Designing a minibinder against a glutaredoxin

The target is glutaredoxin from Phytophthora ramorum.

Target sequence: EILKMIESHVQTYPVMLYMKGTPSAPQCGFSMQVVRILHAQGVSFDSVNVLDHPEIREGVKEFSQWPTIPQLYVKGEFVGGCDIITDMSKSGELAELLAE

Starting binder sequence: SANAFLNPEKARRVFERVGRILARLVRRYGVESLEEQVQYLRAFRRNYARRPGSDSEAFREAFRLAAERLAEAARERGFDVSAEEILAR

In silico complex, binder last:
Amino acid sequence: EILKMIESHVQTYPVMLYMKGTPSAPQCGFSMQVVRILHAQGVSFDSVNVLDHPEIREGVKEFSQWPTIPQLYVKGEFVGGCDIITDMSKSGELAELLAE
Amino acid sequence: SANAFLNPEKARRVFERVGRILARLVRRYGVESLEEQVQYLRAFRRNYARRPGSDSEAFREAFRLAAERLAEAARERGFDVSAEEILAR
């Protein structure tokens, strides 16, 4: 049931970030880095603070089969966490993905 | 709309990109990072396996090619592994 809710969220919001904290007050350096990258891209995004929602925190790991937070979804597709997003930002591949 | 489902051609482009990125990380950080990058590749595979069209030959081929990129990067760093061994993990 939690997996269906997560599916609905990522299909509804074009750019969805599951993170520790909020974009205005990130509570993890990895989450903060992804927020900074998204802000630099000038993209609007929605987020969920998984520290406030333990079921979502564990559910999103099962949903993506990815063991860590943050997790970025674009147009319903899991893109990756901090390391992948950082690499994509440096290569320009993130900008291409967001512009599609 | 933002809820368009991933088709096989879009999945192929995503996995080709992911494969390049993960191989780049293995080359940069060495064989010790291989298991982490394998887990990342498996996460992408399982995420896409739930979508319509995920059983297509194009999807499986893109995923296999990503595993081949990882295997080649690992061999360049001195660890002998095949794409099939990576996908079986």

All structures and binding effects here are computed rather than measured, and they may be mistaken.

What happens when the binder takes R17Q in its first helix and Q39L in its second? Predicted binding is weaker. Neither this design nor the starting one settles into a reliable position on the target, so contacts cannot explain the difference.

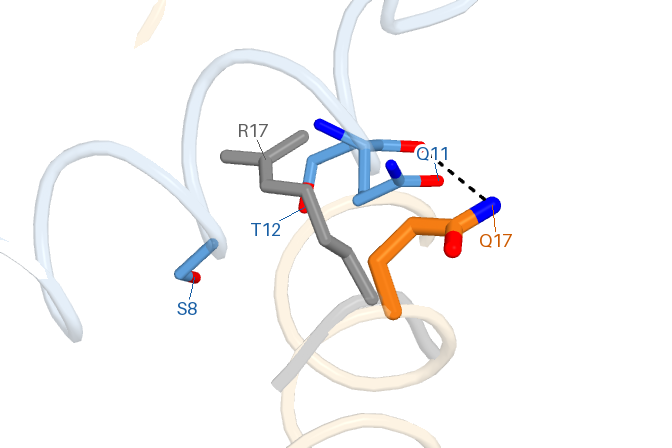
R17Q near target Ser8, Gln11 and Thr12, with the old binder laid onto the new pose, the old side chain in gray, the new one in orange and target residues in blue. Each close-up shows one of several predicted models, with close polar atoms joined by dashes; some don't hold up in repeat predictions, and the text doesn't count them.

How does R17M fare alone? It is predicted to be harmful. Methionine removes a positive charge, but the binder's placement remains too uncertain to say why that matters.

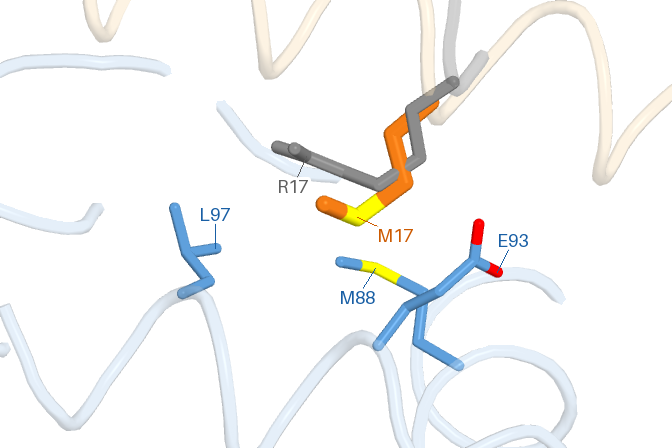
R17M with target Met88, Glu93 and Leu97.

What about R24Y, also in the first helix? Predicted binding is weaker than for the starting design. An aromatic ring replaces a charged side chain, again with no dependable contacts to compare.

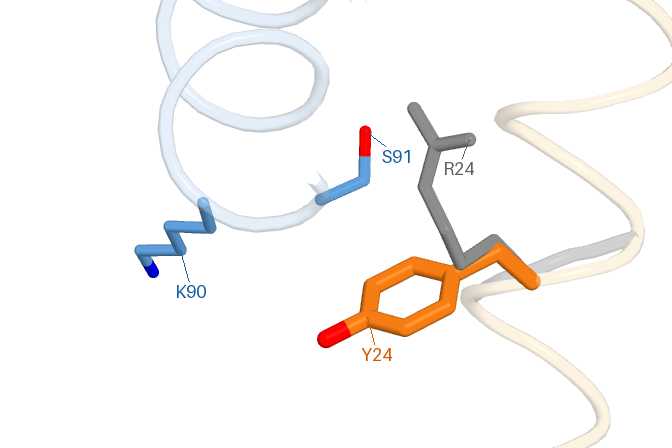
R24Y near target Lys90 and Ser91, with the old binder laid onto the new pose.

What do Y40W and A43G do in the second helix? Together they are predicted to be harmful. One enlarges a ring and the other removes a methyl group, but their effects cannot be separated, and the binder still has no trustworthy placement.

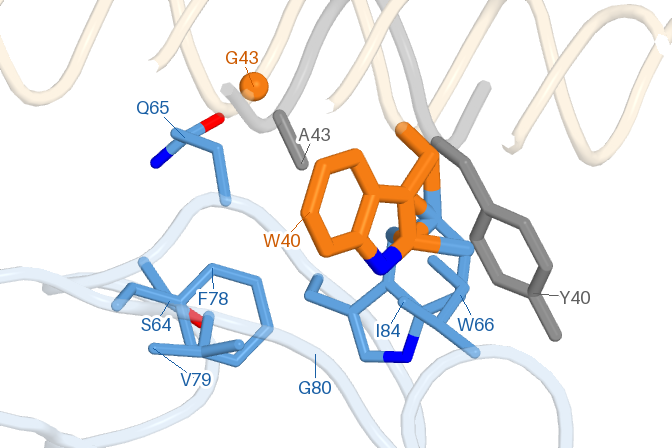
Y40W and A43G with target Gln65, Trp66, Phe78 and Ile84.

How does the same helix respond to Q37R with Y40F? Predicted binding is much stronger, and a defined interface appears. Binder Arg37 forms a salt bridge with target Asp83, while Phe40 nestles against target Trp66, Phe78, Gly80 and Ile84. A positive charge suits the acid and a nonpolar ring suits that hydrophobic patch, though this design alone cannot divide the credit. Both substitutions are carried forward in the best design so far.

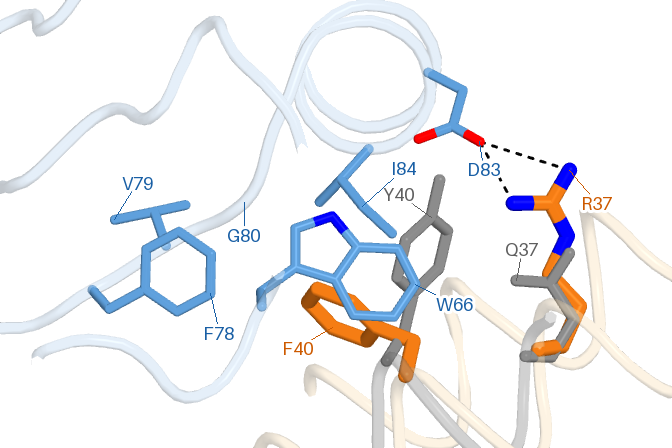
Q37R and Y40F with target Trp66, Phe78, Gly80, Asp83 and Ile84.

What follows from R28V in the first helix? Predicted binding is far weaker. Binder Arg28 pairs with target Asp87, despite lying near the positive Lys90, whereas valine makes no lasting contact. Binder Arg24 also loses its hydrogen bond to target Ser91, and Ala43 its contact with target Gln65. The salt bridge is plausibly worth more than relief from the nearby like charge.

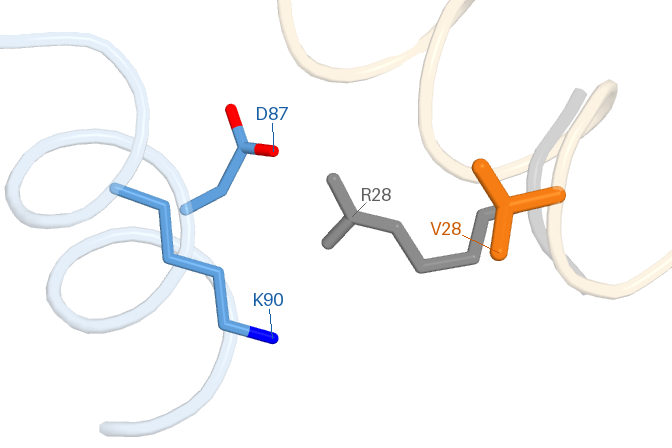
R28V with target Asp87 and Lys90.

Does Q39M in the second helix make a difference? It is predicted to be harmless, with no clear gain. Binder Gln39 only grazes target Trp66, and methionine rests against it more fully, but binder Arg24 loses its hydrogen bond to target Ser91. These changes may offset each other, or both may matter little. Gln39 stays.

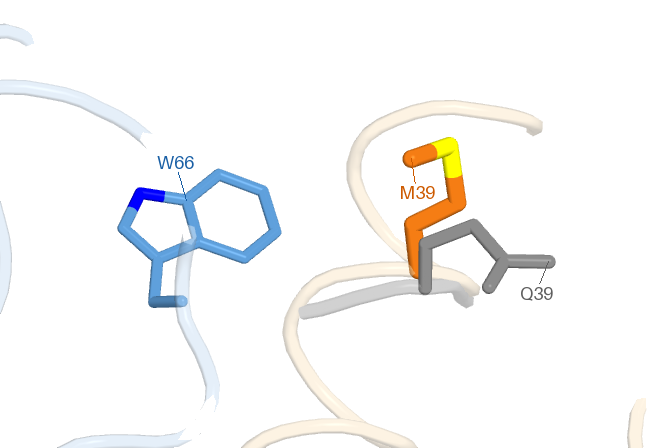
Q39M with target Trp66.

What is the effect of K10M in the first helix? It is predicted to be very harmful. Binder Lys10 lies along target Glu77 and forms a salt bridge with it. With methionine, similar in length but uncharged, the whole binder loses its reliable placement, which suggests that the charge pair helps anchor it.

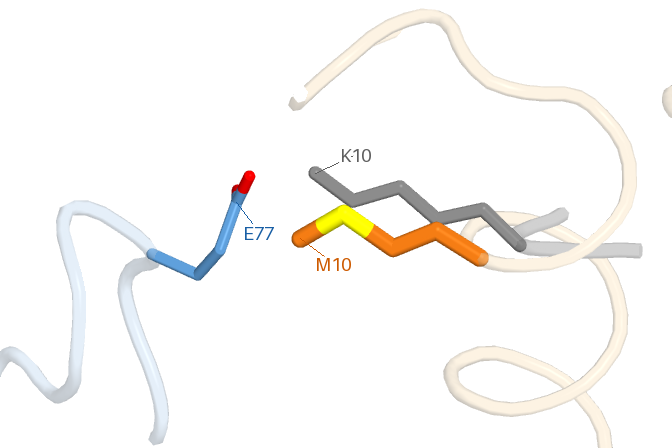
K10M near target Glu77, with the variant laid onto the earlier design's pose.

What if F40Y restores the original tyrosine while Arg37 stays? Predicted binding is much weaker. Tyrosine adds hydrogen bonds to target Trp66 and the backbone of Gly81, and binder Gln39 leans more on Trp66, but the ring loses contact with target Phe78. The hydroxyl probably shifts the ring out of its best hydrophobic fit. This comparison isolates Phe40 as a major contributor and shows that extra hydrogen bonds need not help.

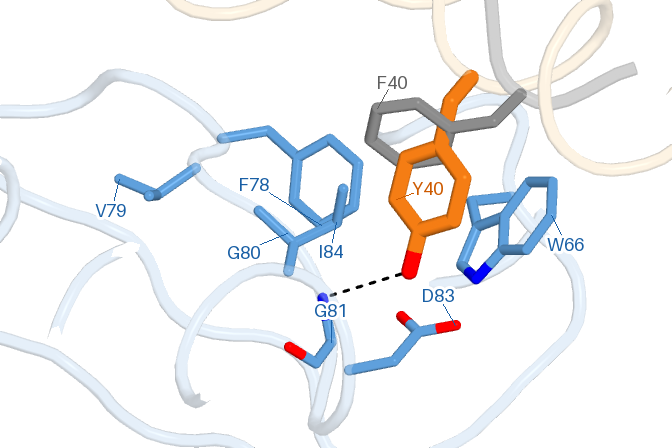
F40Y with target Trp66, Phe78, Gly80, Gly81 and Ile84.

How does L25I, a swap between isomers in the first helix, turn out? Predicted binding is far weaker. Both side chains touch target Asp87, and binder Arg17 even gains a contact with target Leu97, so the contacts do not explain the result. Isoleucine branches closer to the backbone and may fit this helix less well.

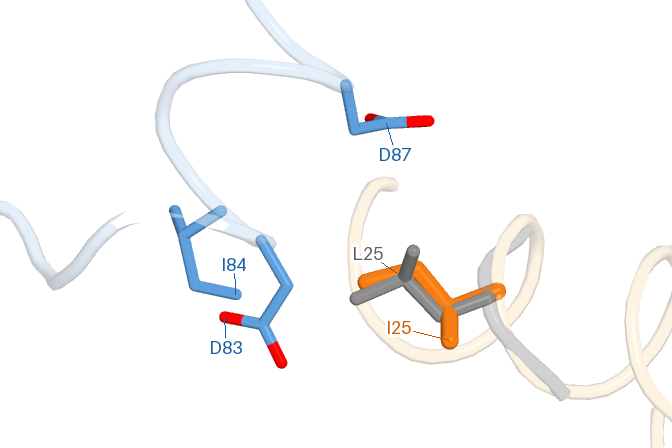
L25I with target Asp83, Ile84 and Asp87.

What does R51H do in the loop after the second helix? It is predicted to be harmful. Binder Arg51 makes a salt bridge with target Glu77, while histidine holds no consistent contact. Being shorter and mostly uncharged, it is probably a poor partner for this acid.

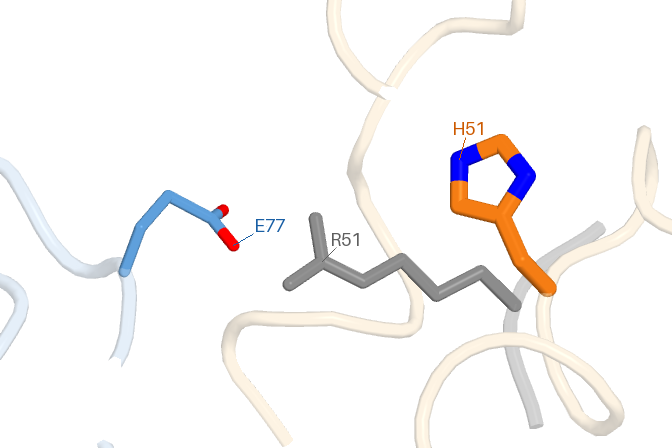
R51H with target Glu77.

And R50Q, at the end of that helix? Predicted binding is weaker. Binder Arg50 hydrogen-bonds to the backbone of target Phe63, whereas glutamine merely brushes target Gln65. Glutamine can donate hydrogen bonds too, but it seems to lack the reach needed here.

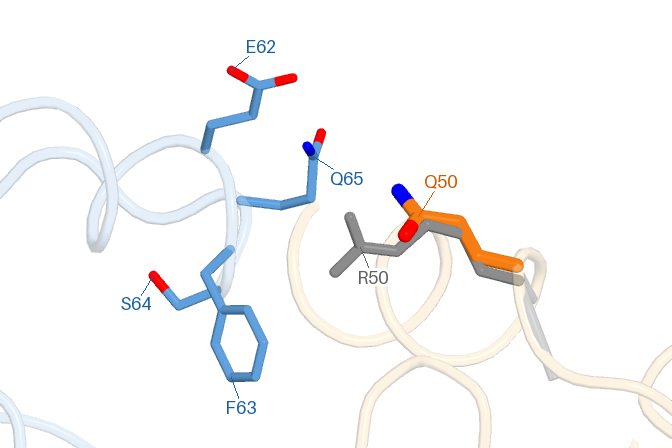
R50Q with target Glu62, Phe63, Ser64 and Gln65.

What comes of A2L in the binder's opening loop together with E36H in its second helix? Predicted binding is about the same. Ala2 scarcely meets target Glu7, while Leu2 makes a backbone hydrogen bond to it and rests on target Phe63. His36 keeps the contact that Glu36 has with target Trp66 and removes a negative charge near target Asp83. These apparent gains bring no net benefit, for reasons the contacts leave unclear, and neither substitution is kept.

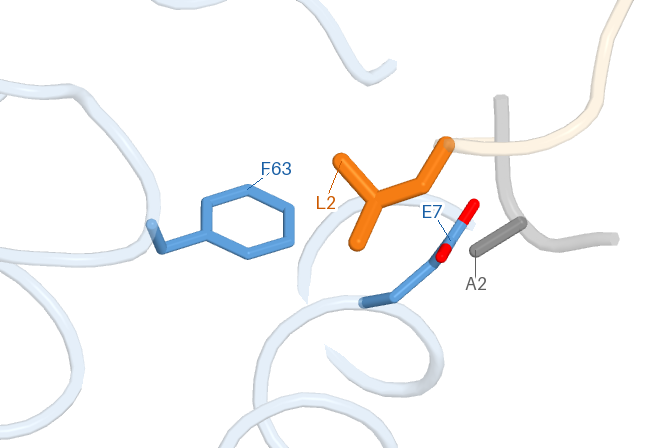
A2L with target Glu7 and Phe63.

How does Y48D in the second helix fare? It is predicted to be very harmful. Binder Tyr48 hydrogen-bonds to target Glu77, and aspartate puts a negative charge beside that acid instead. Binder Lys10 loses both its packing and its salt bridge with Glu77, and Arg24 loses its bond to target Ser91. Repulsion likely disrupts the whole cluster around Glu77.

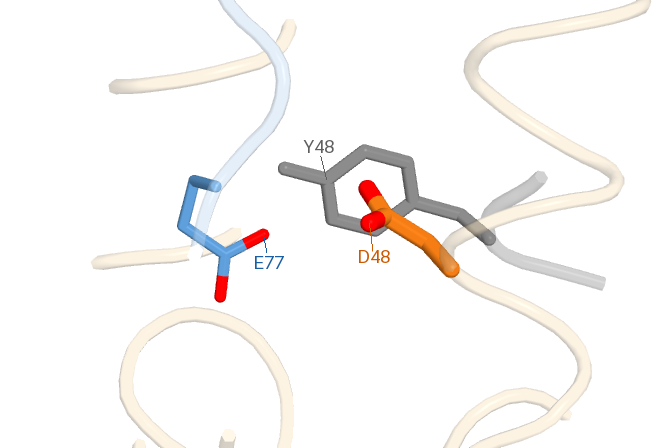
Y48D with target Glu77.

What does R46Q change, in the same helix? Predicted binding is weaker. Binder Arg46 lies against target Gln65 and hydrogen-bonds to it, while glutamine makes only glancing contact. As at position 50, arginine's length appears useful even with an uncharged partner.

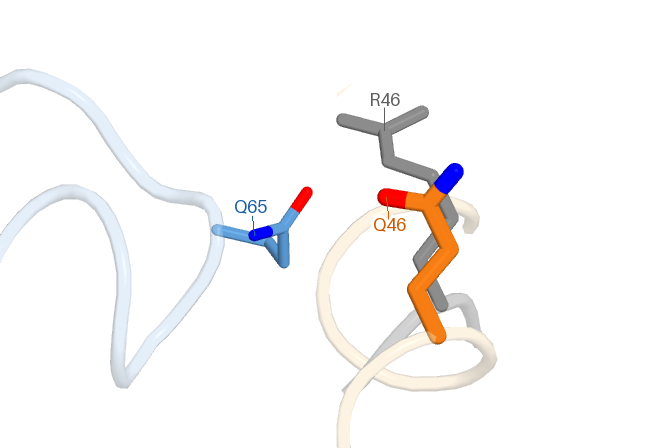
R46Q with target Gln65.

What happens with R13H and R24F in the first helix? Predicted binding is much weaker, and the binder's position becomes uncertain. Arg13 has no persistent target contact, but Arg24 rests on target Asp87, forms salt bridges with Asp87 and Glu93, and hydrogen-bonds to Ser91. Phenylalanine cannot make those polar links, so R24F is the likelier cause, although the pairing leaves that unproven.

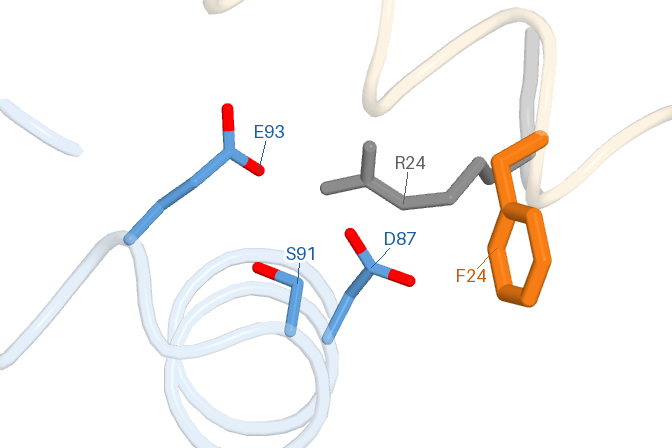
R24F near target Asp87, Ser91 and Glu93, with the variant laid onto the earlier design's pose.

What does I21V do in the first helix? It is predicted to be helpful. Valine keeps isoleucine's contacts with target Ile84, Asp87 and Met88, and binder Arg17 now also lies against Met88. Removing one carbon may let the helix sit more snugly. Val21 joins Arg37 and Phe40 in the best design so far.

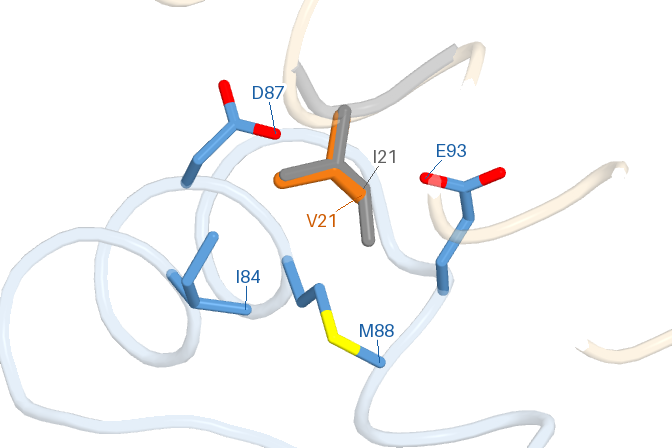
I21V with target Ile84, Asp87, Met88 and Glu93.

How do K10E and F40L act together? Predicted binding is far weaker. Glutamate at binder position 10 loses lysine's packing and salt bridge with target Glu77. Leu40 still touches target Trp66, Phe78 and Ile84 but misses Gly80, and binder Glu36 loses contact with Trp66. The charge reversal and the smaller side chain could each contribute. The earlier K10M result points to the lysine, but leucine's own effect is unknown.

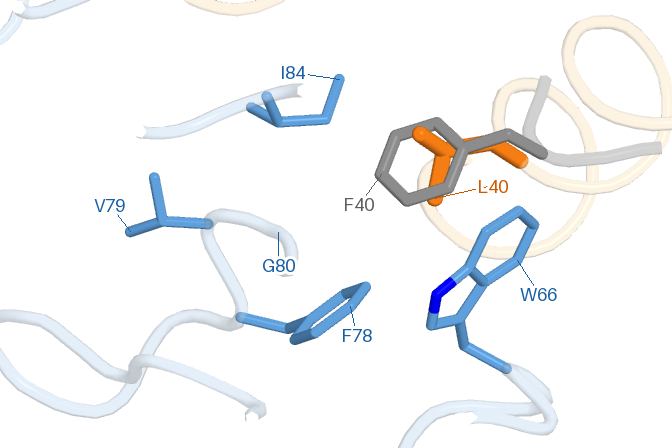
F40L with target Trp66, Phe78, Val79, Gly80 and Ile84.

The best design overall carries I21V, Q37R and Y40F. It has a confidently modelled interface and much stronger predicted binding than the starting design.

Final binder sequence: SANAFLNPEKARRVFERVGRVLARLVRRYGVESLEERVQFLRAFRRNYARRPGSDSEAFREAFRLAAERLAEAARERGFDVSAEEILAR

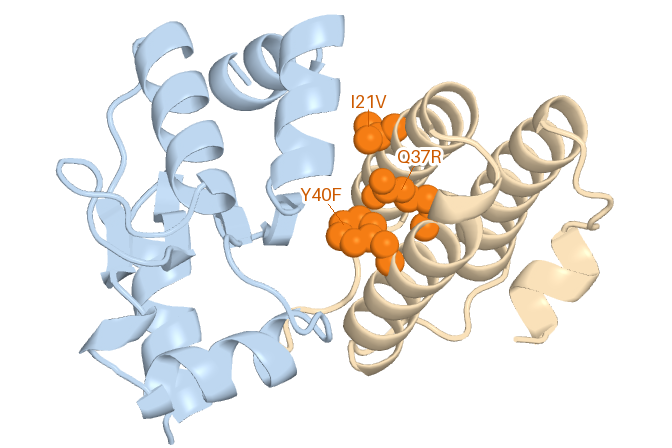
The whole final complex, with the target in pale blue, the binder in pale orange and side chains that differ from the start as orange spheres.

For this target, the predictions favor a closely fitted hydrophobic center surrounded by positive charges and hydrogen-bond donors. Binder Phe40 covers target Trp66, Phe78, Gly80 and Ile84, with Phe44 alongside on target Phe78 and Val79. Near target Ile84, Asp87 and Met88, shape matters: valine is preferred to isoleucine at binder position 21, and leucine to isoleucine at 25.

Around that center, target Glu77 is best met by binder Lys10, Tyr48 and Arg51. Binder Arg37 pairs with target Asp83, Arg24 with Asp87 and Glu93, and Arg20 with Glu93. Arg28 is favored over valine, although its salt bridge to target Asp87 is not seen in the final model. Long donors at binder Arg46 and Arg50 reach target Gln65 and the backbone of Glu62 and Phe63.

The predictions argue against placing acids near target Glu77, trading interface lysine or arginine for uncharged side chains, and adding a hydroxyl to the binder's Phe40 ring. Extra contacts at the edge, as at binder positions 2 and 39, bring no clear predicted gain in the designs tried.